The surface covered by this nanobody combined a helical patch, where a tryptophan lay among charged side chains, with a strand and a proline-rich loop. It belonged to a winged helix-turn-helix transcriptional regulator from Micrococcales.

Target sequence, possibly one domain of the protein: MLVLLALGERSRRWGELRREVEGISEKMLASTLRTLADDGLVLREAQPTIPPRVDYRLTELGHEVSARLVPLMDLVMDVTEDTSPLASRRP

Starting nanobody: QVQLQESGGGLVQAGGSLRLSCAASGQTSILEEMGWFRQAPGKEREFVALIILSSGITYYADSVQGRFTISRDNAETTVYLQMNSLKPEDTAVYYCAATVVPGAMQEDDVDYWGQGTQVTVSS

Computed backbone of the complex, before any changes:
């Protein structure tokens, strides 16, 4: 997931993260961040500024999951590409 | 996929009042915050006010605190900026702004902008 990769380097503000994670809508990015925060993988840090500002970073668990999940996702992508020769055969 | 349309701008004398409106259309259910920025001639665009749509919590720039009130329509995705005790320094183009995450209204966090409405306060 590109969100985990983008946050693995450093914390990012919402606007930065939206620009870094291409190919997904802001609605989907916001939903993804909410899910990751609910699962304890991402920390949403609200700053007491005016106007308000929020930063996102990986939790310790988020780093652990990222380190294991990215190779697993790569494997799944490879397997799904090749596992249905009749159903997903390219013309 | 969200459009913002401002209205209510105009010319007003110092000490007067004006009410701006911003109507959101399109896929408005994704919006978490709406607010206002303004840009005076020769200056950078600056934050004015915002409201968190789910909670009704509001934030104001120091320069407008106590004079401006942001509010929303309960039934629609429309926000209002009531501007009282207007000063010549409030002269600017006022832009409606919206974001899809709560707590993020720095200028480059804004996901959707309106086209702006002119407010001119004469002395």
């Amino acid at each position: 997931m590109l969100v985990l990769l983008a946050l693995g380097e450093r914390s990012r503000r919402w606007g930065e993260l939206r620009r870094e994670v291409e190919g997904i809508s802001e609605k989907m990015l916001a939903s993804t961040l909410r899910t990751l925060a609910d699962d304890g993988l991402v920390l949403r840090e609200a700053q007491p500024t005016i106007p308000p500002r929020v930063d996102y970073r990986l939790t310790e668990l988020g780093h652990e999951v990222s380190a294991r999940l990215v190779p697993l996702m790569d494997l799944v992508m490879d397997v799904t590409e090749d596992t249905s020769p009749l159903a997903s055969r390219r013309p | 996929q969200v459009q913002l349309q401002e209205s209510g701008g105009g010319l007003v004398q110092a000490g007067g009042s004006l009410r701006l409106s911003c109507a959101a259309s399109g896929q408005t259910s994704i919006l978490e915050e709406m607010g206002w920025f303004r840009q005076a001639p020769g200056k950078e665009r600056e934050f004015v006010a915002l409201i968190i749509l789910s909670s009704g919590i509001t934030y104001y720039a120091d320069s407008v605190q106590g004079r401006f009130t942001i509010s929303r329509d309960n039934a629609e995705t429309t926000v209002y900026l009531q501007m009282n005790s207007l000063k010549p320094e409030d002269t600017a183009v006022y832009y409606c702004a919206a974001t899809v995450v709560p707590g993020a209204m720095q200028e480059d966090d804004v996901d959707y902008w309106g086209q702006g409405t002119q407010v001119t306060v004469s002395s």

Residues are numbered sequentially along each chain, without an antibody scheme. The binder's CDR3 made most of the contacts, reaching target R13, W14, R18 and E26 around the helical patch and V54 on the strand. CDR2 and framework residues met the target loop at I50, P51 and P52. Each variant was built on, and compared with, the best design so far, called the incumbent. All structures and binding effects were computed, and it would take experiments to confirm them.

## Variant 1: position 109

The edit was D to N at position 109 in CDR3, where the aspartate formed a salt bridge with target R13 and a hydrogen bond to the G15 backbone. Predicted affinity held level, and the starting design remained the incumbent. Asparagine hydrogen-bonded to both partners, suggesting that a neutral group of similar shape could stand in for the charge.

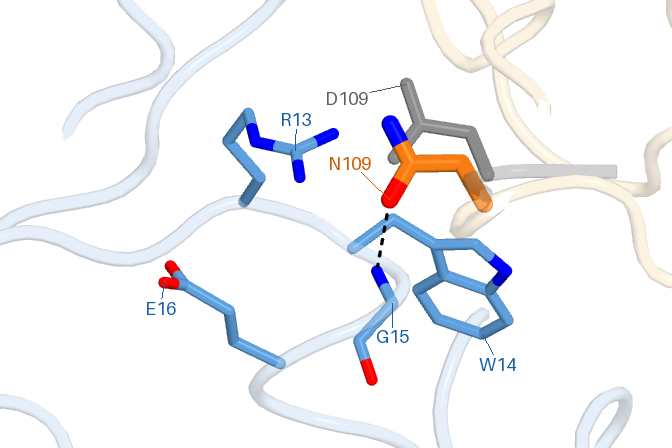
D to N at position 109, with the old side chain gray, the new one orange, and target R13, W14, G15 and E16 blue. Only one of the repeated predictions is pictured each time, with dashes for its possible hydrogen bonds; the description keeps to bonds found in a majority of the models.

## Variant 2: position 104

A to L at position 104 enlarged a CDR3 residue that rested against target W14. The modelled interaction got much weaker. No reliable pose emerged, but leucine may have been too large for the space beside the tryptophan ring.

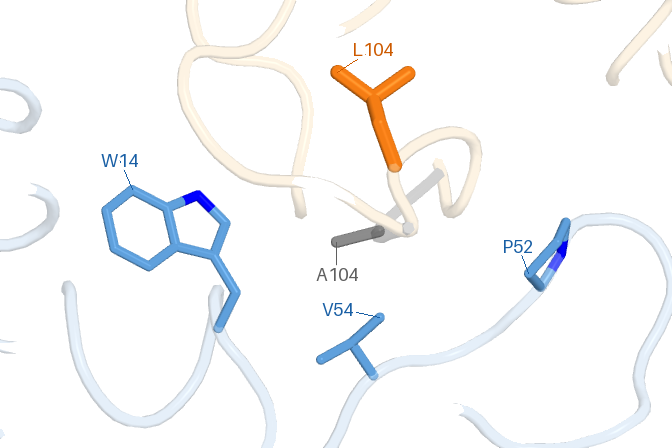
A to L at position 104, with target W14, P52 and V54.

## Variant 3: position 108

D to W at position 108 removed a CDR3 carboxylate that formed salt bridges with target R13 and R19. Predicted affinity rose, and this variant became the incumbent. The tryptophan's only steady contact was a hydrogen bond from its backbone to target R19, while binder D109 shifted its packing from target W14 to G15. These contacts did not readily explain the gain.

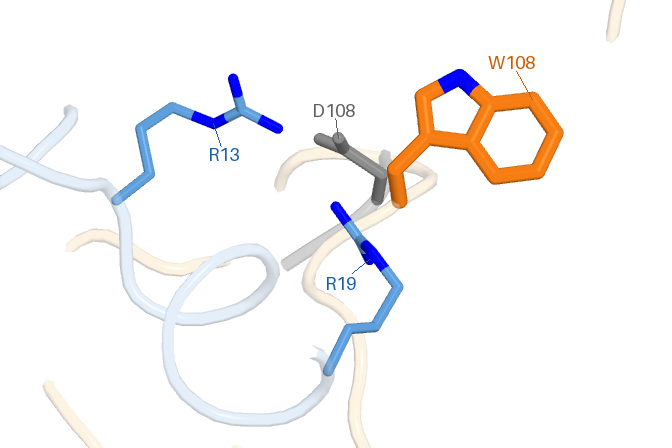
D to W at position 108, with target R13 and R19.

## Variant 4: positions 59, 103, 104 and 109

Y to H at position 59 in CDR2 came with G to R at position 103, A to V at position 104 and D to E at position 109 in CDR3. On the target, the tyrosine touched I50 and P52, the glycine V54, the alanine W14, and the aspartate R13, G15 and R18. The set was predicted to destabilize the complex severely. Its pose was uncertain, and no single edit could be blamed, although each CDR3 edit added bulk at a contact point.

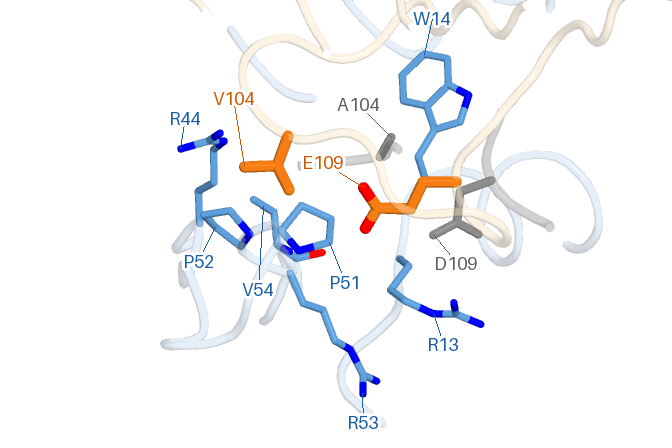
D to E at position 109 and A to V at position 104, with target residues including R13, W14 and V54.

## Variant 5: position 109

D to E at position 109 was next made alone, lengthening the side chain that linked target R13 and G15. Predicted affinity fell sharply, leaving no dependable pose. Since glutamate kept the charge and the tolerated asparagine kept the length, fit probably mattered more than charge here.

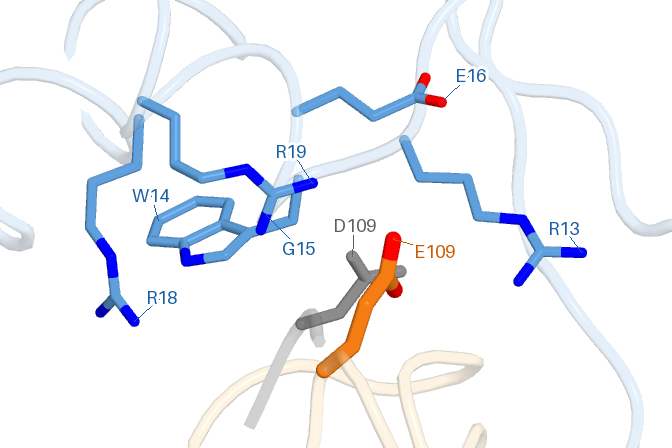
D to E at position 109, with target residues including R13, G15 and R18.

## Variant 6: positions 59, 101, 103 and 109

This variant combined Y to N at position 59, V to I at position 101, G to D at position 103 and D to E at position 109. The CDR3 valine lay against target W14 and A30, while the others met the target's loop, strand and R13 region, respectively. The modelled interaction became far weaker, and the binder could not be placed reliably. The glutamate alone could have accounted for that, so the other edits could not be judged.

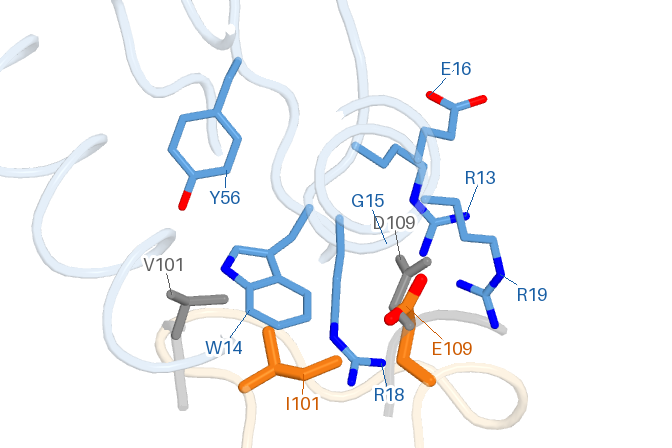
D to E at position 109 and V to I at position 101, with target residues including R13, W14 and Y56.

## Variant 7: position 105

M to W at position 105 replaced a CDR3 methionine that only grazed target P51. A large fall in predicted affinity followed. There was no trustworthy pose to explain it, though a rigid ring may not fit where a flexible chain does.

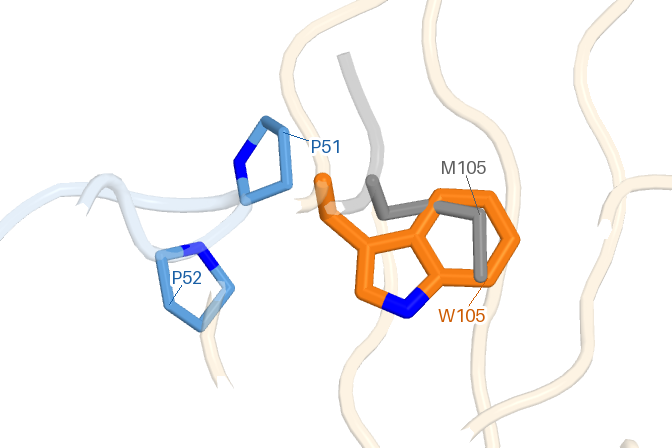
M to W at position 105, with target P51 and P52.

## Variant 8: position 111

In CDR3, D to I at position 111 replaced a residue that hydrogen-bonded to target W14 and formed a salt bridge with R18. The edit was predicted to destabilize the complex greatly. The new contacts were unresolved, but a hydrocarbon side chain can supply neither interaction, which was the likely cost.

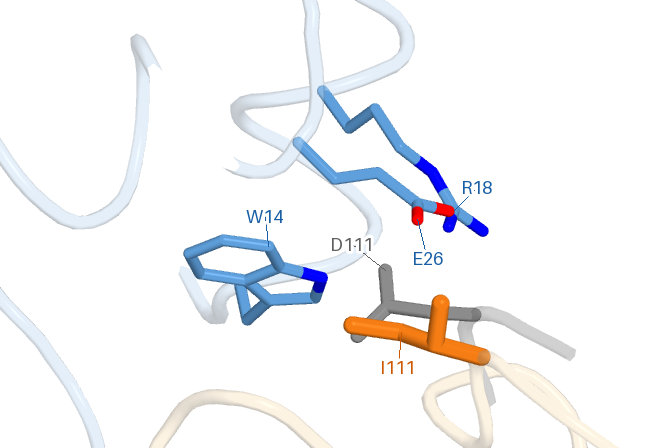
D to I at position 111, with target W14, R18 and E26.

## Variant 9: position 102

P to I at position 102 altered a CDR3 residue in marginal contact with target R44, V54 and Y56. The modelled interaction got stronger, and the edit joined W108 in the incumbent. Isoleucine only brushed target R44 and V54, while binder D109 regained its packing against target W14. Releasing proline's backbone constraint may have let the loop settle better.

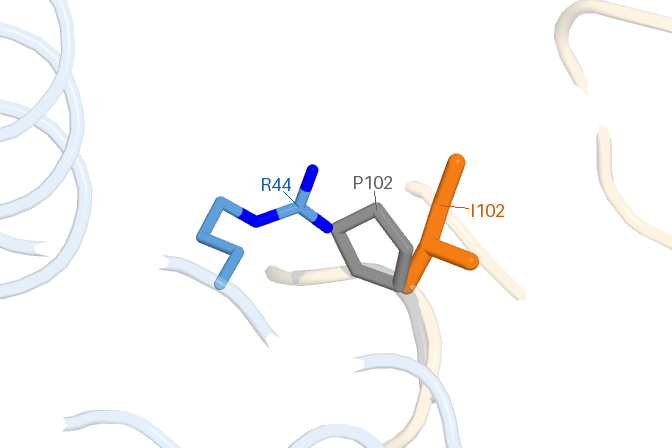
P to I at position 102, with target R44.

## Variant 10: positions 50, 59, 109 and 111

L to Y at position 50 and Y to E at position 59 changed CDR2 residues lying on the target's I50 to P52 loop. With them came D to E at position 109 and D to S at position 111, at the salt bridges to target R13 and R18. Predicted affinity fell steeply, with no clear pose. Both aspartate positions had already proved sensitive, so the result said little about CDR2.

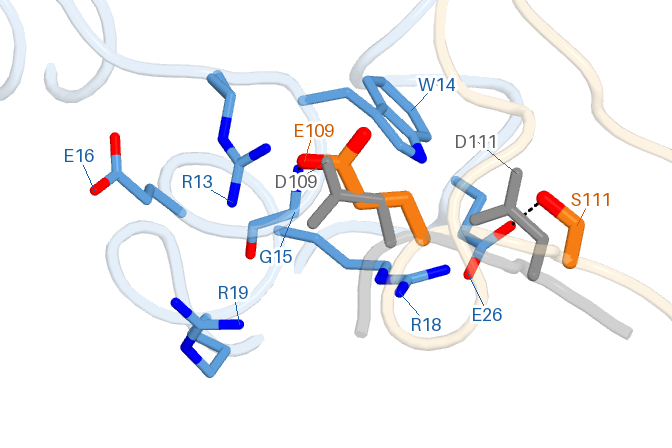
D to E at position 109 and D to S at position 111, with target residues including R13, W14 and R18.

## Variant 11: position 52

I to E at position 52 put a charge on a CDR2 site that had no persistent target contact. The predicted stability of the complex was essentially unchanged, and the incumbent stayed. Glutamate found no steady partner either, which probably explained the tolerance, although binder Y59 lost its packing against target I50, as did binder D109 against target W14.

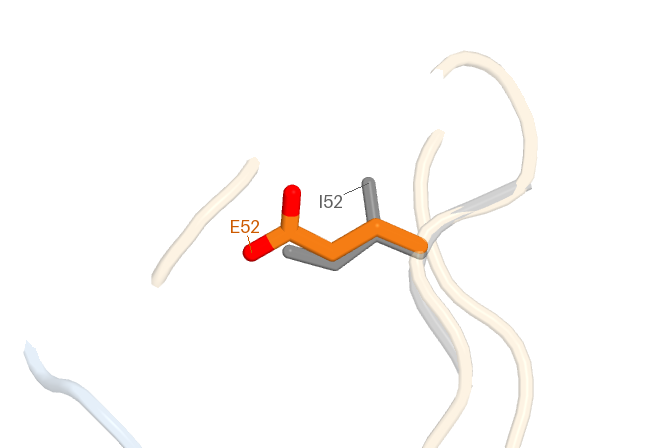
I to E at position 52, with no target residue near enough to draw.

## Variant 12: position 103

G to L at position 103 added a side chain where the CDR3 backbone hydrogen-bonded to the backbone of target V54. The modelled interaction weakened greatly, and its geometry was uncertain. Glycine's small size and conformational freedom may have been what allowed the backbones to pair.

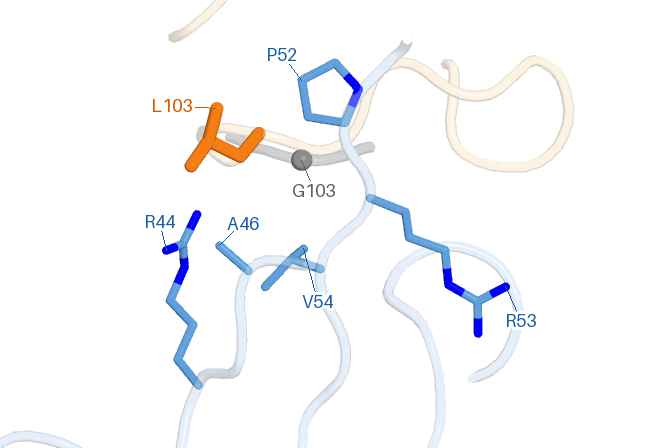
G to L at position 103, with target residues including P52, R53 and V54.

## Variant 13: position 100

V to K at position 100 changed a CDR3 residue nestled against target W14 and E26. Predicted affinity dropped a long way, despite the nearby negative charge. No pose was dependable, but a long, charged lysine plausibly could not reproduce valine's compact packing.

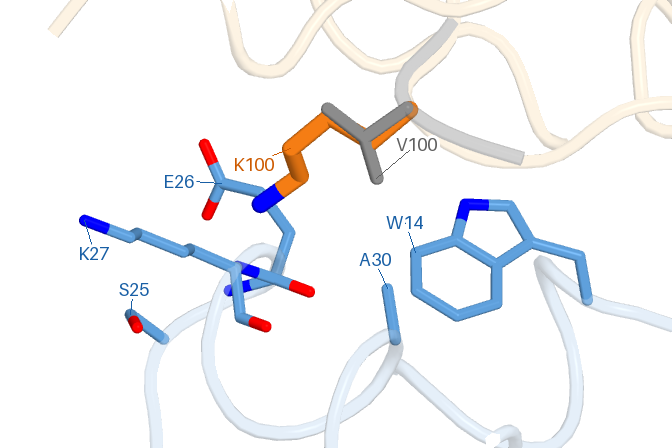
V to K at position 100, laid onto the earlier design's pose, with target residues including W14 and E26.

## Variant 14: position 108

W to L at position 108 shrank the residue whose backbone bonded to target R19. The modelled interaction was about as strong as before, so tryptophan was retained. Leucine kept that bond, though binder D109 no longer packed against target W14. The earlier gain here apparently did not require an aromatic ring.

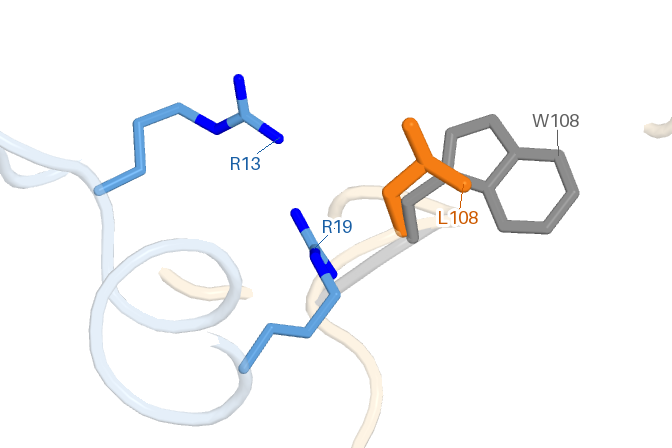
W to L at position 108, with target R13 and R19.

## Variant 15: position 106

Q to L at position 106 removed a CDR3 amide that lightly touched target P51, P52 and R53. This was predicted to destabilize the complex heavily, and no reliable pose was found. Such light contacts did not explain the loss, though the site may have needed a hydrogen-bonding group.

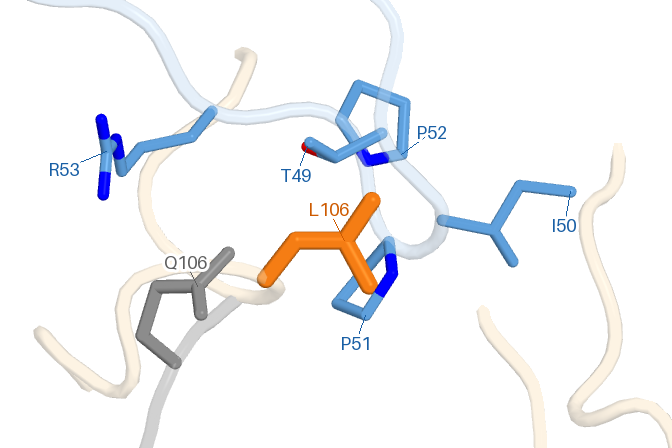
Q to L at position 106, laid onto the earlier design's pose, with target T49 through R53.

## Variant 16: positions 52, 54, 59 and 106

CDR2 received I to E at position 52, S to G at position 54 and Y to T at position 59, alongside Q to Y at position 106 in CDR3. The isoleucine and serine had no steady target contact, the tyrosine lay on target I50 and P52, and the glutamine skimmed target P51 through R53. Predicted affinity rose, and all four edits entered the incumbent.

Binder Y106 hydrogen-bonded to target T49 and the P51 backbone, and packed against P51 and R53. Binder T59 rested on target P51 and P52, while binder E52 and G54 made no lasting contact. The new tyrosine was a plausible contributor, but its effect was not isolated.

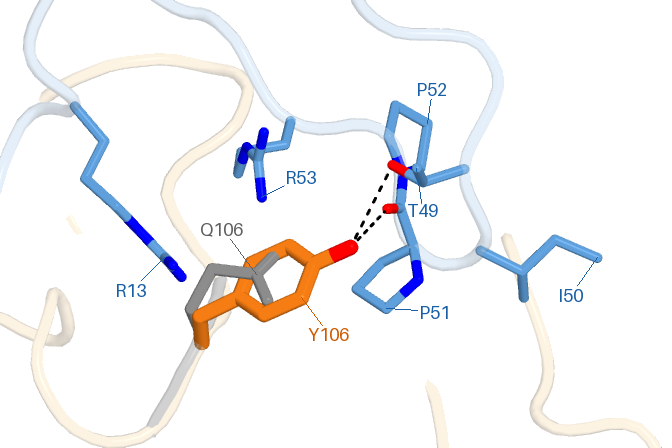
Q to Y at position 106, with target residues including T49, P51 and R53.

## Variant 17: position 111

D to Y at position 111 put an aromatic ring in place of the carboxylate beside target W14, R18 and E26. The modelled interaction got far weaker, with no well-defined pose. As with isoleucine, the result suggested a need for a small acidic partner for target R18.

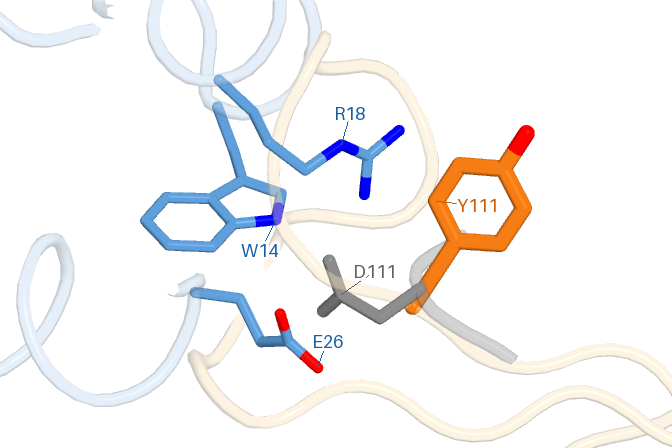
D to Y at position 111, laid onto the earlier design's pose, with target W14, R18 and E26.

## Variant 18: position 106

Y to R at position 106 replaced the tyrosine that engaged target T49, P51 and R53. Predicted affinity fell, and the incumbent was kept. Arginine still bonded to the target's P51 backbone and touched R53, but lost the T49 bond and the packing against P51. Those losses, perhaps with repulsion from target R53, were the likely cause.

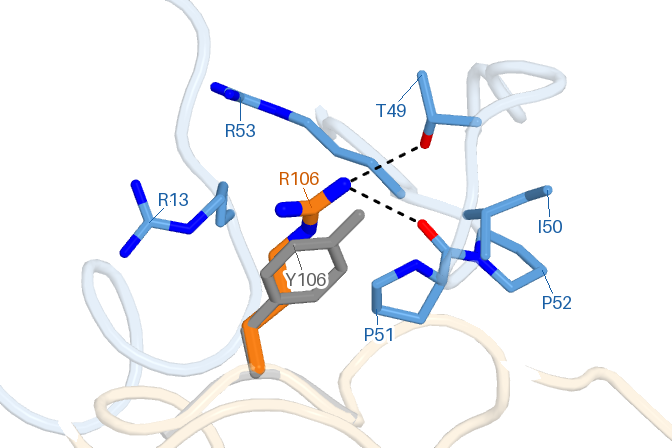
Y to R at position 106, with target residues including T49, P51 and R53.

## What the predictions favored

Variant 16 was the best design overall, with predicted affinity far above that of the starting nanobody and an interface modelled with moderate confidence. Besides its own four edits, it carried D to W at position 108 and P to I at position 102.

Final nanobody: QVQLQESGGGLVQAGGSLRLSCAASGQTSILEEMGWFRQAPGKEREFVALIELGSGITTYADSVQGRFTISRDNAETTVYLQMNSLKPEDTAVYYCAATVVIGAMYEWDVDYWGQGTQVTVSS

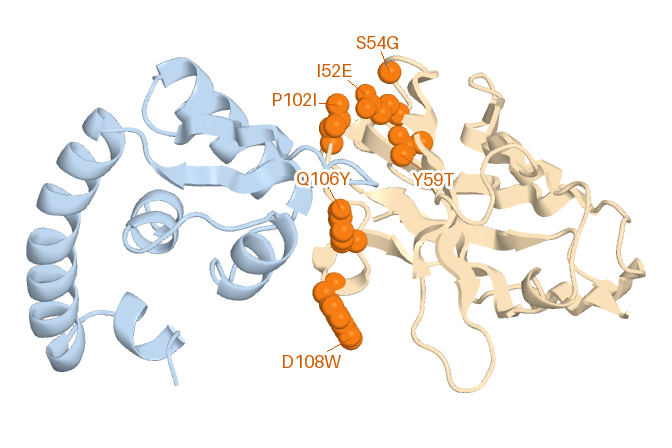
The final complex, with the target pale blue, the binder pale orange and the side chains that differ from the start as orange spheres.

The predictions favored a CDR3 fitted closely around target W14, with compact nonpolar side chains at binder positions 100, 101 and 104, and glycine at 103 to pair with the target strand. They preferred aspartate at binder position 111, facing target R18, and a short aspartate or asparagine at 109, facing target R13. Tryptophan or leucine suited binder position 108, and isoleucine suited 102. Against the target's proline-rich loop, the favored combination included binder T59 and Y106, the latter offering both a ring for packing and a hydroxyl for hydrogen bonding.

In the binder, the predictions argued against lysine at 100, extra bulk at 103, 104 or 105, leucine or arginine at 106, the longer glutamate at 109, and loss of the aspartate at 111.